# Side-chain chemistry at a minibinder's interface with a CheW-like domain

The target is a CheW-like domain-containing protein from Neosynechococcus sphagnicola, or possibly one domain of it: MSQDFFYVYLRHSVKMVLPLDRTSEVISLQRGDICPIPGVAASLLGVVNQRGKLLWVLDLSDLLALPAFTTSPGLQDQLTLVVLADTAPTVGQMAVGQSERQLGCVVSALKGILPLEPDQFRGLPQKLSAASKAFLSGMAVIEKSPAAVLNVDAVLAAL

The starting design is an 89-residue minibinder: SLYELTLEVTADPSLIADFVRLVINFLEKNLGMKATLIRLRVRGNTSVHTVESRSKRALEELAESVVRFVKTLKGGGPKRVRYEIRRIQ

Here is the predicted structure of the unmutated complex.
Amino acid sequence: MSQDFFYVYLRHSVKMVLPLDRTSEVISLQRGDICPIPGVAASLLGVVNQRGKLLWVLDLSDLLALPAFTTSPGLQDQLTLVVLADTAPTVGQMAVGQSERQLGCVVSALKGILPLEPDQFRGLPQKLSAASKAFLSGMAVIEKSPAAVLNVDAVLAAL
Amino acid sequence: SLYELTLEVTADPSLIADFVRLVINFLEKNLGMKATLIRLRVRGNTSVHTVESRSKRALEELAESVVRFVKTLKGGGPKRVRYEIRRIQ
């Protein structure tokens, strides 16, 4: 039985797939819309106002320790975010101050939506960076080429 | 010494309150700030946040973060941020 995934590129054309059922939307914003927060990890770019609520913005390329470009990004640069949603267990009664977690994840390009069959998935390679081991759940084979599979729960838990 | 930040913001009060709490949480977690008092008063589209801490530097960072955040906001009319930090002990 196939499952749908967002197919994205990160820096240096690194291929990644994100489970479609763990995403709520795709948004575009300017880098200058993001307000940095003091003392957070470098991969957490900051927060934006998304329709009256705060949305954390995470750079997936930075999270996976992909090399930075030598050219500094400008404040007017457009960013594409795939918004991950926490499917976590706040079912039932609404509590004051409690909200479903969301996380805007910067990608370099959104290539589309692909159905993937179970036999296209592989385990993680043994030779991986610590960041890849922490935040990937496996690999997928797409057109004879490997793509990383994001571990959404691990990413949300690390916030 | 004990310091008091008074931060007056003309912008969506619930959004600003969420942002202030978010920054305080991160300053406490990552920079060792201890906020000994946090008070919020709202009148219309203006909120006044009072925060006490022995860390003047953390209060300055909080105020500067709010100034930066308000600058990113679009729509909703004119926005204003004013603040003062004073020694109270």

The target site is largely hydrophobic. A loop presents Cys35, Pro36, Ile37, Pro38, Gly39 and Val40, and strands add Val47, Leu54 and Trp56, while Asp33 and Asn49 supply polar groups. The binder meets this surface with helices 1 and 2 and the loop after helix 2.

Every structure and binding outcome here comes from computation, and none from measurement. Each variant is made from, and compared with, the best design so far, called the parent sequence.

## The edges of the site

The first variant changes binder Leu15 to Ala and Leu73 to Phe. Leu15, in helix 1, rests on target Asn49 and Leu54, and Leu73, in the loop, also meets Asn49. The pair is predicted to underperform the parent sequence and is dropped. Both new residues only graze Asn49. Alanine is probably too short to cover Leu54, though either mutation could be responsible.

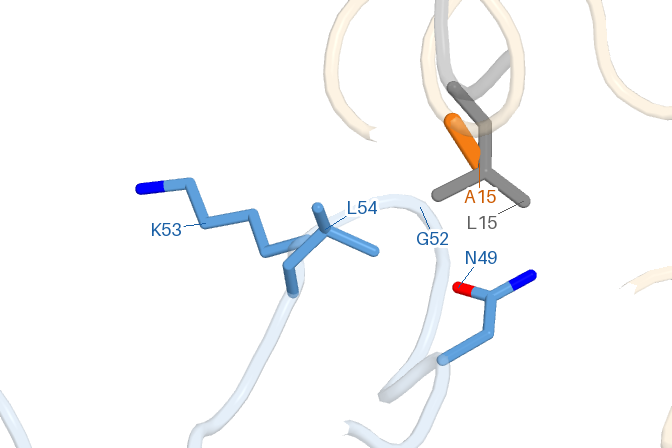
Binder Leu15 to Ala, with the old side chain gray, the new one orange, and target Asn49, Gly52, Lys53 and Leu54 blue. Dashes in these pictures mark polar contacts in a single prediction; the discussion ignores those that don't recur across predictions.

The next variant changes Val23 to Phe and Leu27 to Val, both in helix 1. Val23 brushes target Ile37 and Pro38, and Leu27 lies against Pro38. Predicted affinity falls sharply, so the parent stays. No reliable bound arrangement emerges. The ring may crowd the target loop, or the shorter, branched valine may suit the helix and Pro38 less well.

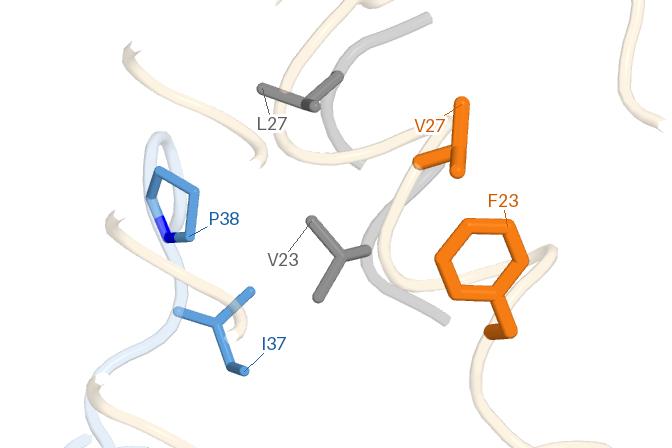
Val23 to Phe and Leu27 to Val, overlaid on the parent's pose beside target Ile37 and Pro38.

In helix 2, Val67 to Ile comes together with Arg68 to Tyr. Val67 has no lasting target contact, and Arg68 skims target Cys35, Pro36 and Pro38. If tested, this variant is expected to come out ahead, and it becomes the parent sequence. Tyr68 settles onto Cys35 and Pro36, and binder Leu31 gains contact with target Gly39. An aromatic ring plausibly covers this nonpolar stretch better than a flexible, charged arginine. Ile67 makes no steady contact, but it could contribute through the binder's fold.

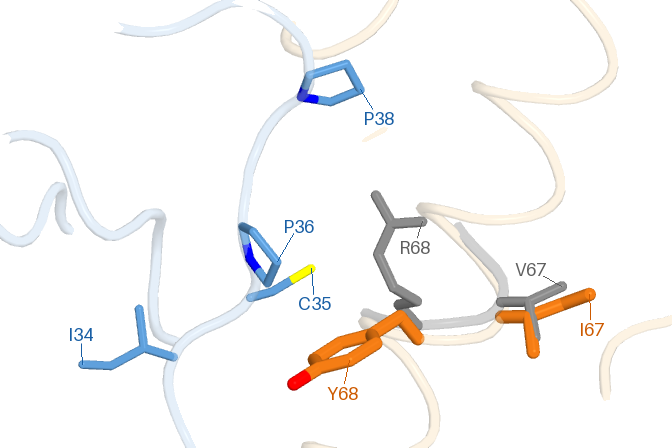
Val67 to Ile and Arg68 to Tyr, shown with target Ile34, Cys35, Pro36 and Pro38.

## The hydrophobic centre

Binder Leu22, in helix 1, now lies against target Ile37 and Trp56. Changing Leu22 to Phe gives a variant predicted to underperform the parent by a wide margin, and leucine stays. The binder can no longer be placed with confidence. Both residues are hydrophobic, so the ring's size or shape is the likely difficulty.

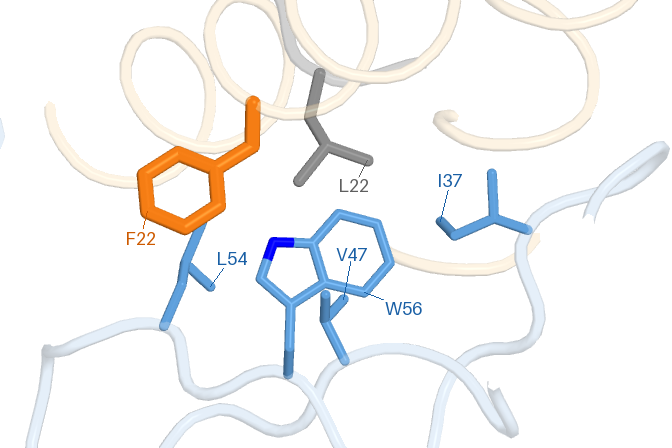
Leu22 to Phe, with target Ile37, Val47, Leu54 and Trp56.

Phe19 to Tyr adds a hydroxyl to a helix 1 ring that contacts target Cys35, Ile37, Val47 and Leu54. Computed affinity drops steeply, and the mutation is discarded. The complex has no dependable pose. Burying a hydroxyl is costly without a hydrogen-bond partner, and this patch probably offers none.

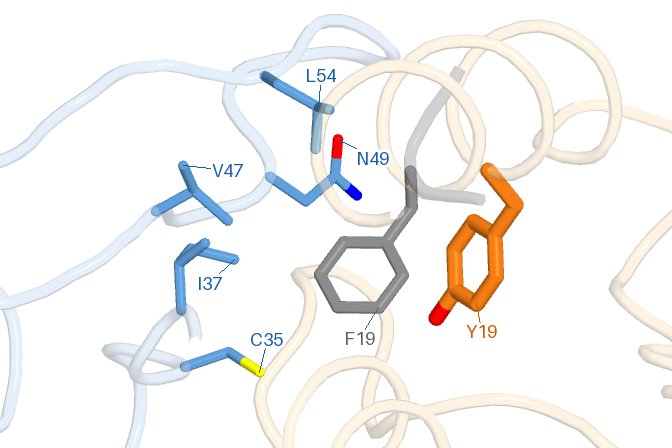
Phe19 to Tyr, superimposed on the parent's pose with target Cys35, Ile37, Val47, Asn49 and Leu54.

## The flanks of the helices and the target's Pro38 loop

Asp18 to Gln in helix 1 is paired with Glu61 to Trp in helix 2. The original residues make only glancing contact, with target Leu54 and Pro38 respectively. In a test, the pair would be expected to finish far behind the parent, which is retained. The variant's placement is uncertain. Tryptophan's bulk or the loss of two negative charges might matter, but the effects cannot be separated.

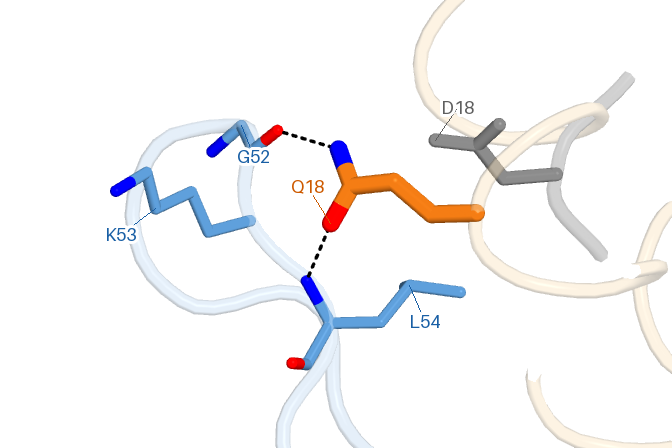
Asp18 to Gln, with target Gly52, Lys53 and Leu54.

Ser65 to Asn enlarges a helix 2 residue that lightly touches target Cys35 and Pro38. The variant is predicted to underperform badly, so serine remains. Asn65 holds no steady contact, the binder shifts, and its Asn30 stops packing against target Gly39. There may be room here for only a small side chain.

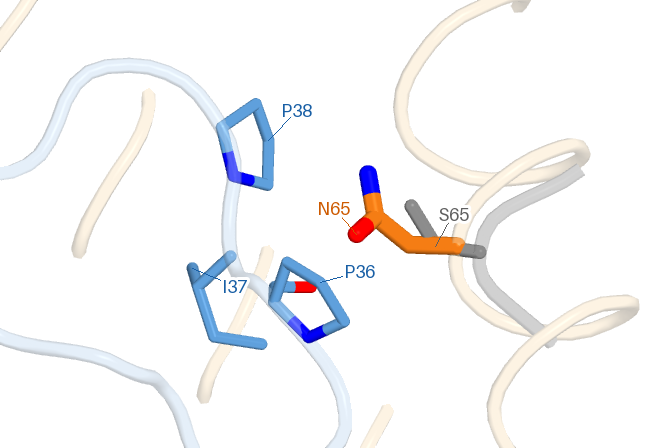
Ser65 to Asn, with target Pro36, Ile37 and Pro38.

Leu31 to Met alters a helix 1 residue that sits on target Pro38 and Gly39. Modelled affinity decreases, and the parent is kept. The binder adopts a different pose, in which Met31 has no persistent target contact. Leucine's compact, branched shape may fit the loop better than methionine's flexible chain.

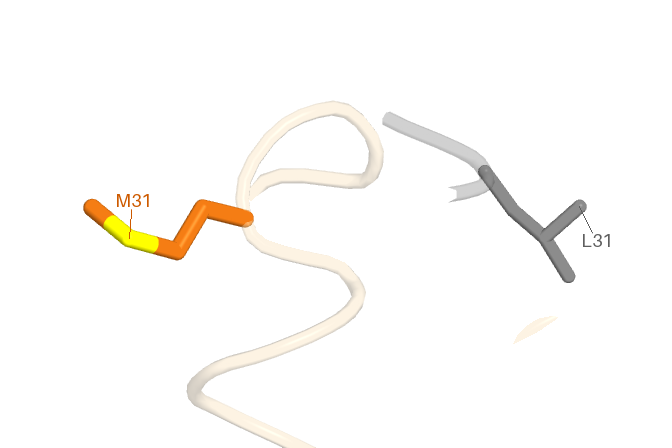
Leu31 to Met, with the parent overlaid on the variant's pose and no target residue near enough to draw.

One turn away, Leu27 to Tyr replaces another side chain resting on target Pro38. If tested, it is expected to trail the parent, so it is set aside. Tyr27 meets target Ile37 instead. Binder Leu22 trades Ile37 for Val47, binder Phe69 gains target Asn49, and binder Asn30 loses its packing on Gly39. The larger ring seems to win new contacts at the expense of existing ones.

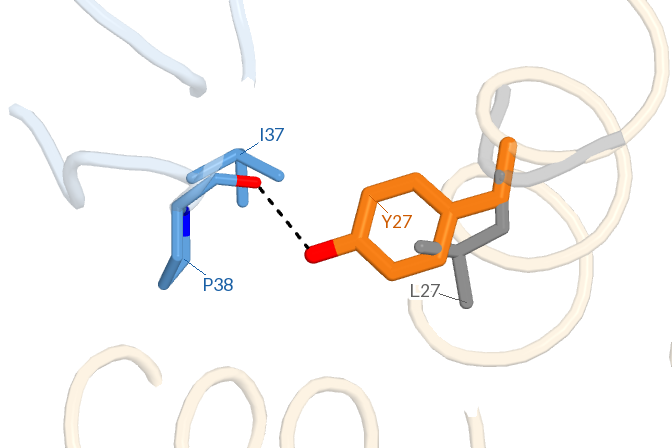
Leu27 to Tyr beside target Ile37 and Pro38, with the parent overlaid on the variant's pose.

## The helix 1 face and the surrounding scaffold

Phe19 to Arg puts a charge where the binder's ring meets target Cys35, Ile37, Val47 and Leu54. The prediction places it far below the parent, and phenylalanine stays. No convincing binding mode appears. Together with the tyrosine result, this suggests that the patch tolerates polar groups poorly.

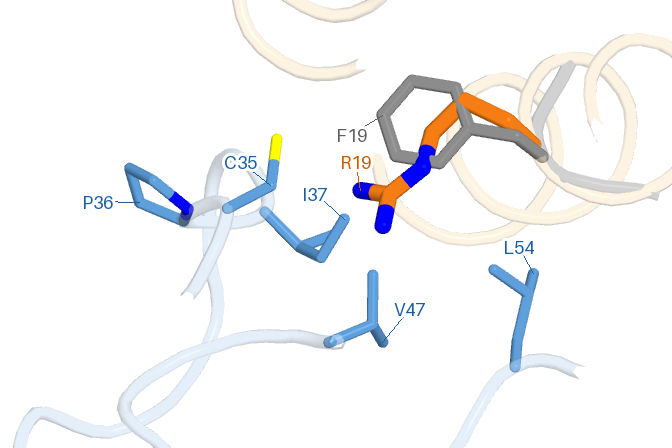
Phe19 to Arg, laid over the parent's pose with target Cys35, Pro36, Ile37, Val47 and Leu54.

Leu22 to Glu substitutes an acid for the binder leucine that touches target Ile37 and Trp56. Predicted affinity decreases greatly, and the parent stands. The bound position is unresolved, plausibly because a carboxylate would have to shed its water among nonpolar neighbours.

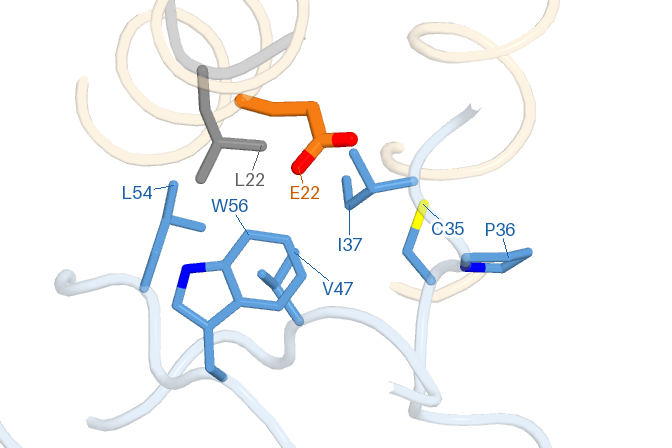
Leu22 to Glu on the parent's pose, with target residues including Ile37, Val47, Leu54 and Trp56.

Leu22 to Ala shortens that same side chain. This variant is expected to come out far behind in a test and is not kept. Ala22 makes no stable contact and the binder moves, separating its Leu15, Phe19 and Leu27 from target Asn49, Cys35 and Pro38 respectively. The three replacements suggest that position 22 needs both nonpolar character and a particular size.

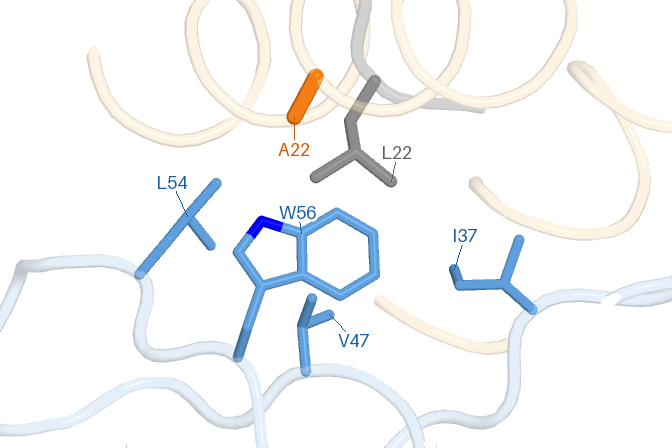
Leu22 to Ala, with target Ile37, Val47, Leu54 and Trp56.

Another variant combines Leu15 to Ser with Lys74 to Tyr. Binder Leu15 covers target Asn49 and Leu54, while Lys74, in the loop, forms a salt bridge with target Asp33. The pair is predicted to underperform the parent severely and is dropped. No trustworthy pose results. Serine offers little hydrophobic surface and tyrosine cannot supply the positive charge, so either loss could contribute.

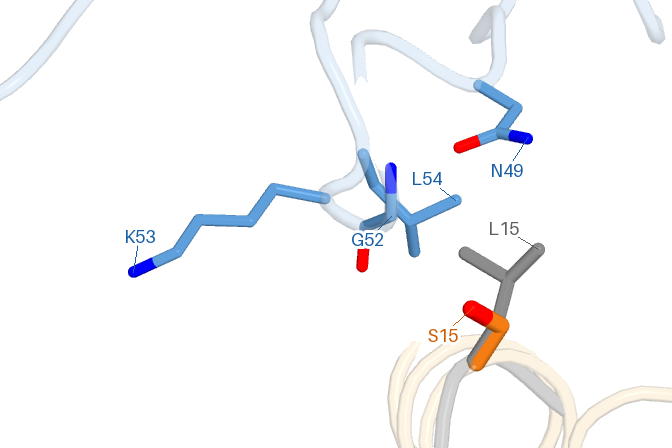
Leu15 to Ser, overlaid on the parent's pose with target Asn49, Gly52, Lys53 and Leu54.

Phe26 to Arg introduces a charge where helix 1 lies against target Ile37, Val40 and Trp56. Predicted affinity increases, and this variant becomes the parent sequence. Arg26 keeps the same partners, while binder Leu22 gains target Val47 and binder Glu61 gains target Pro38. Arginine's hydrocarbon stem may preserve the packing while its tip reaches water. Arginine can also interact favorably with a tryptophan ring, although the contacts do not establish that here.

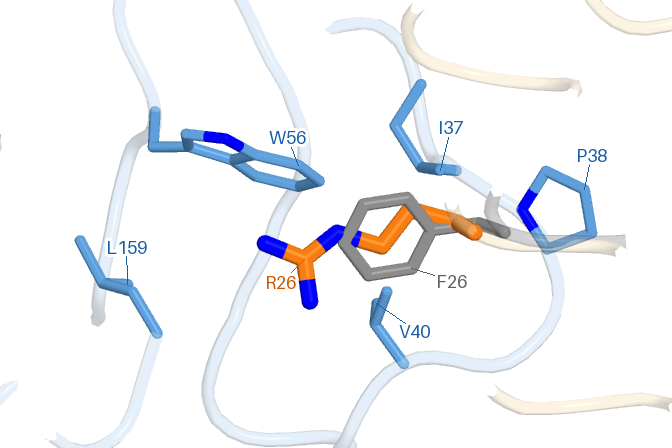
Phe26 to Arg, with target Ile37, Pro38, Val40, Trp56 and Leu159.

Val48 to Thr changes a residue in the binder's third strand that has no regular contact with the target. If tested, it is expected to fall far behind the parent, so valine stays. Thr48 also lacks steady contact, yet binder Leu22 loses target Val47, binder Glu61 loses Pro38, and binder Asn30 loses its hydrogen bond to the Gly39 backbone. Direct contacts cannot explain this, but a polar group may disturb the fold that supports the helices.

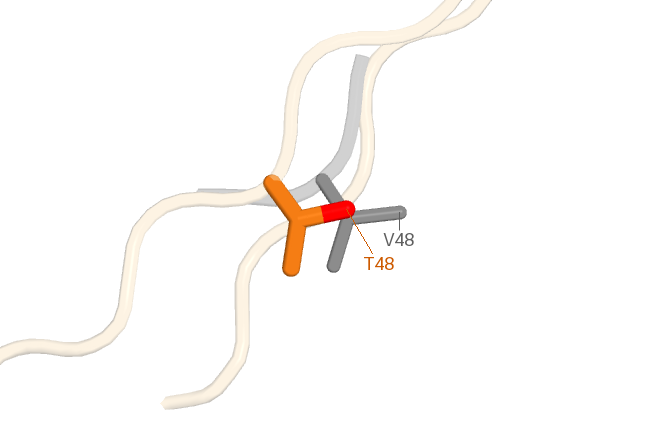
Val48 to Thr, with the parent laid over the variant's pose and no target residue within drawing range.

## The interface as a whole

The best design carries Phe26 to Arg, Val67 to Ile and Arg68 to Tyr. Its interface is modelled with confidence, and it is predicted to bind far better than the starting design.

Its sequence is: SLYELTLEVTADPSLIADFVRLVINRLEKNLGMKATLIRLRVRGNTSVHTVESRSKRALEELAESVIYFVKTLKGGGPKRVRYEIRRIQ

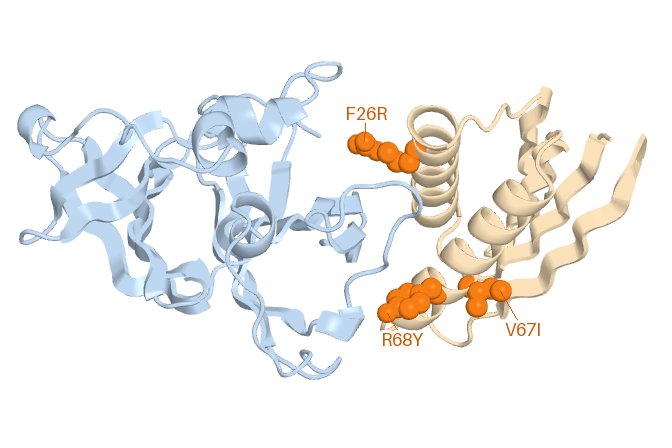
The final complex, with the target pale blue, the binder pale orange, and side chains that differ from the start as orange spheres.

The predictions favor a closely fitted nonpolar centre, with binder Phe19 and Leu22 covering target Ile37, Val47 and Leu54, supported by binder Leu15 and Phe69. Along the target's Pro38 and Gly39, they favor leucines at binder positions 27 and 31 and a small residue at 65, with Asn30 hydrogen-bonding to the target backbone. Position 26 prefers arginine to phenylalanine. Tyr68 over target Cys35 and Pro36, and the Lys74 salt bridge to target Asp33, also appear useful, though neither position is changed alone.

The predictions argue against polar groups at binder position 19, against a larger, smaller or acidic residue at 22, and against extra bulk at 27 or 65. They also favor keeping Val48, a reminder that the interface can depend on scaffold residues away from the target.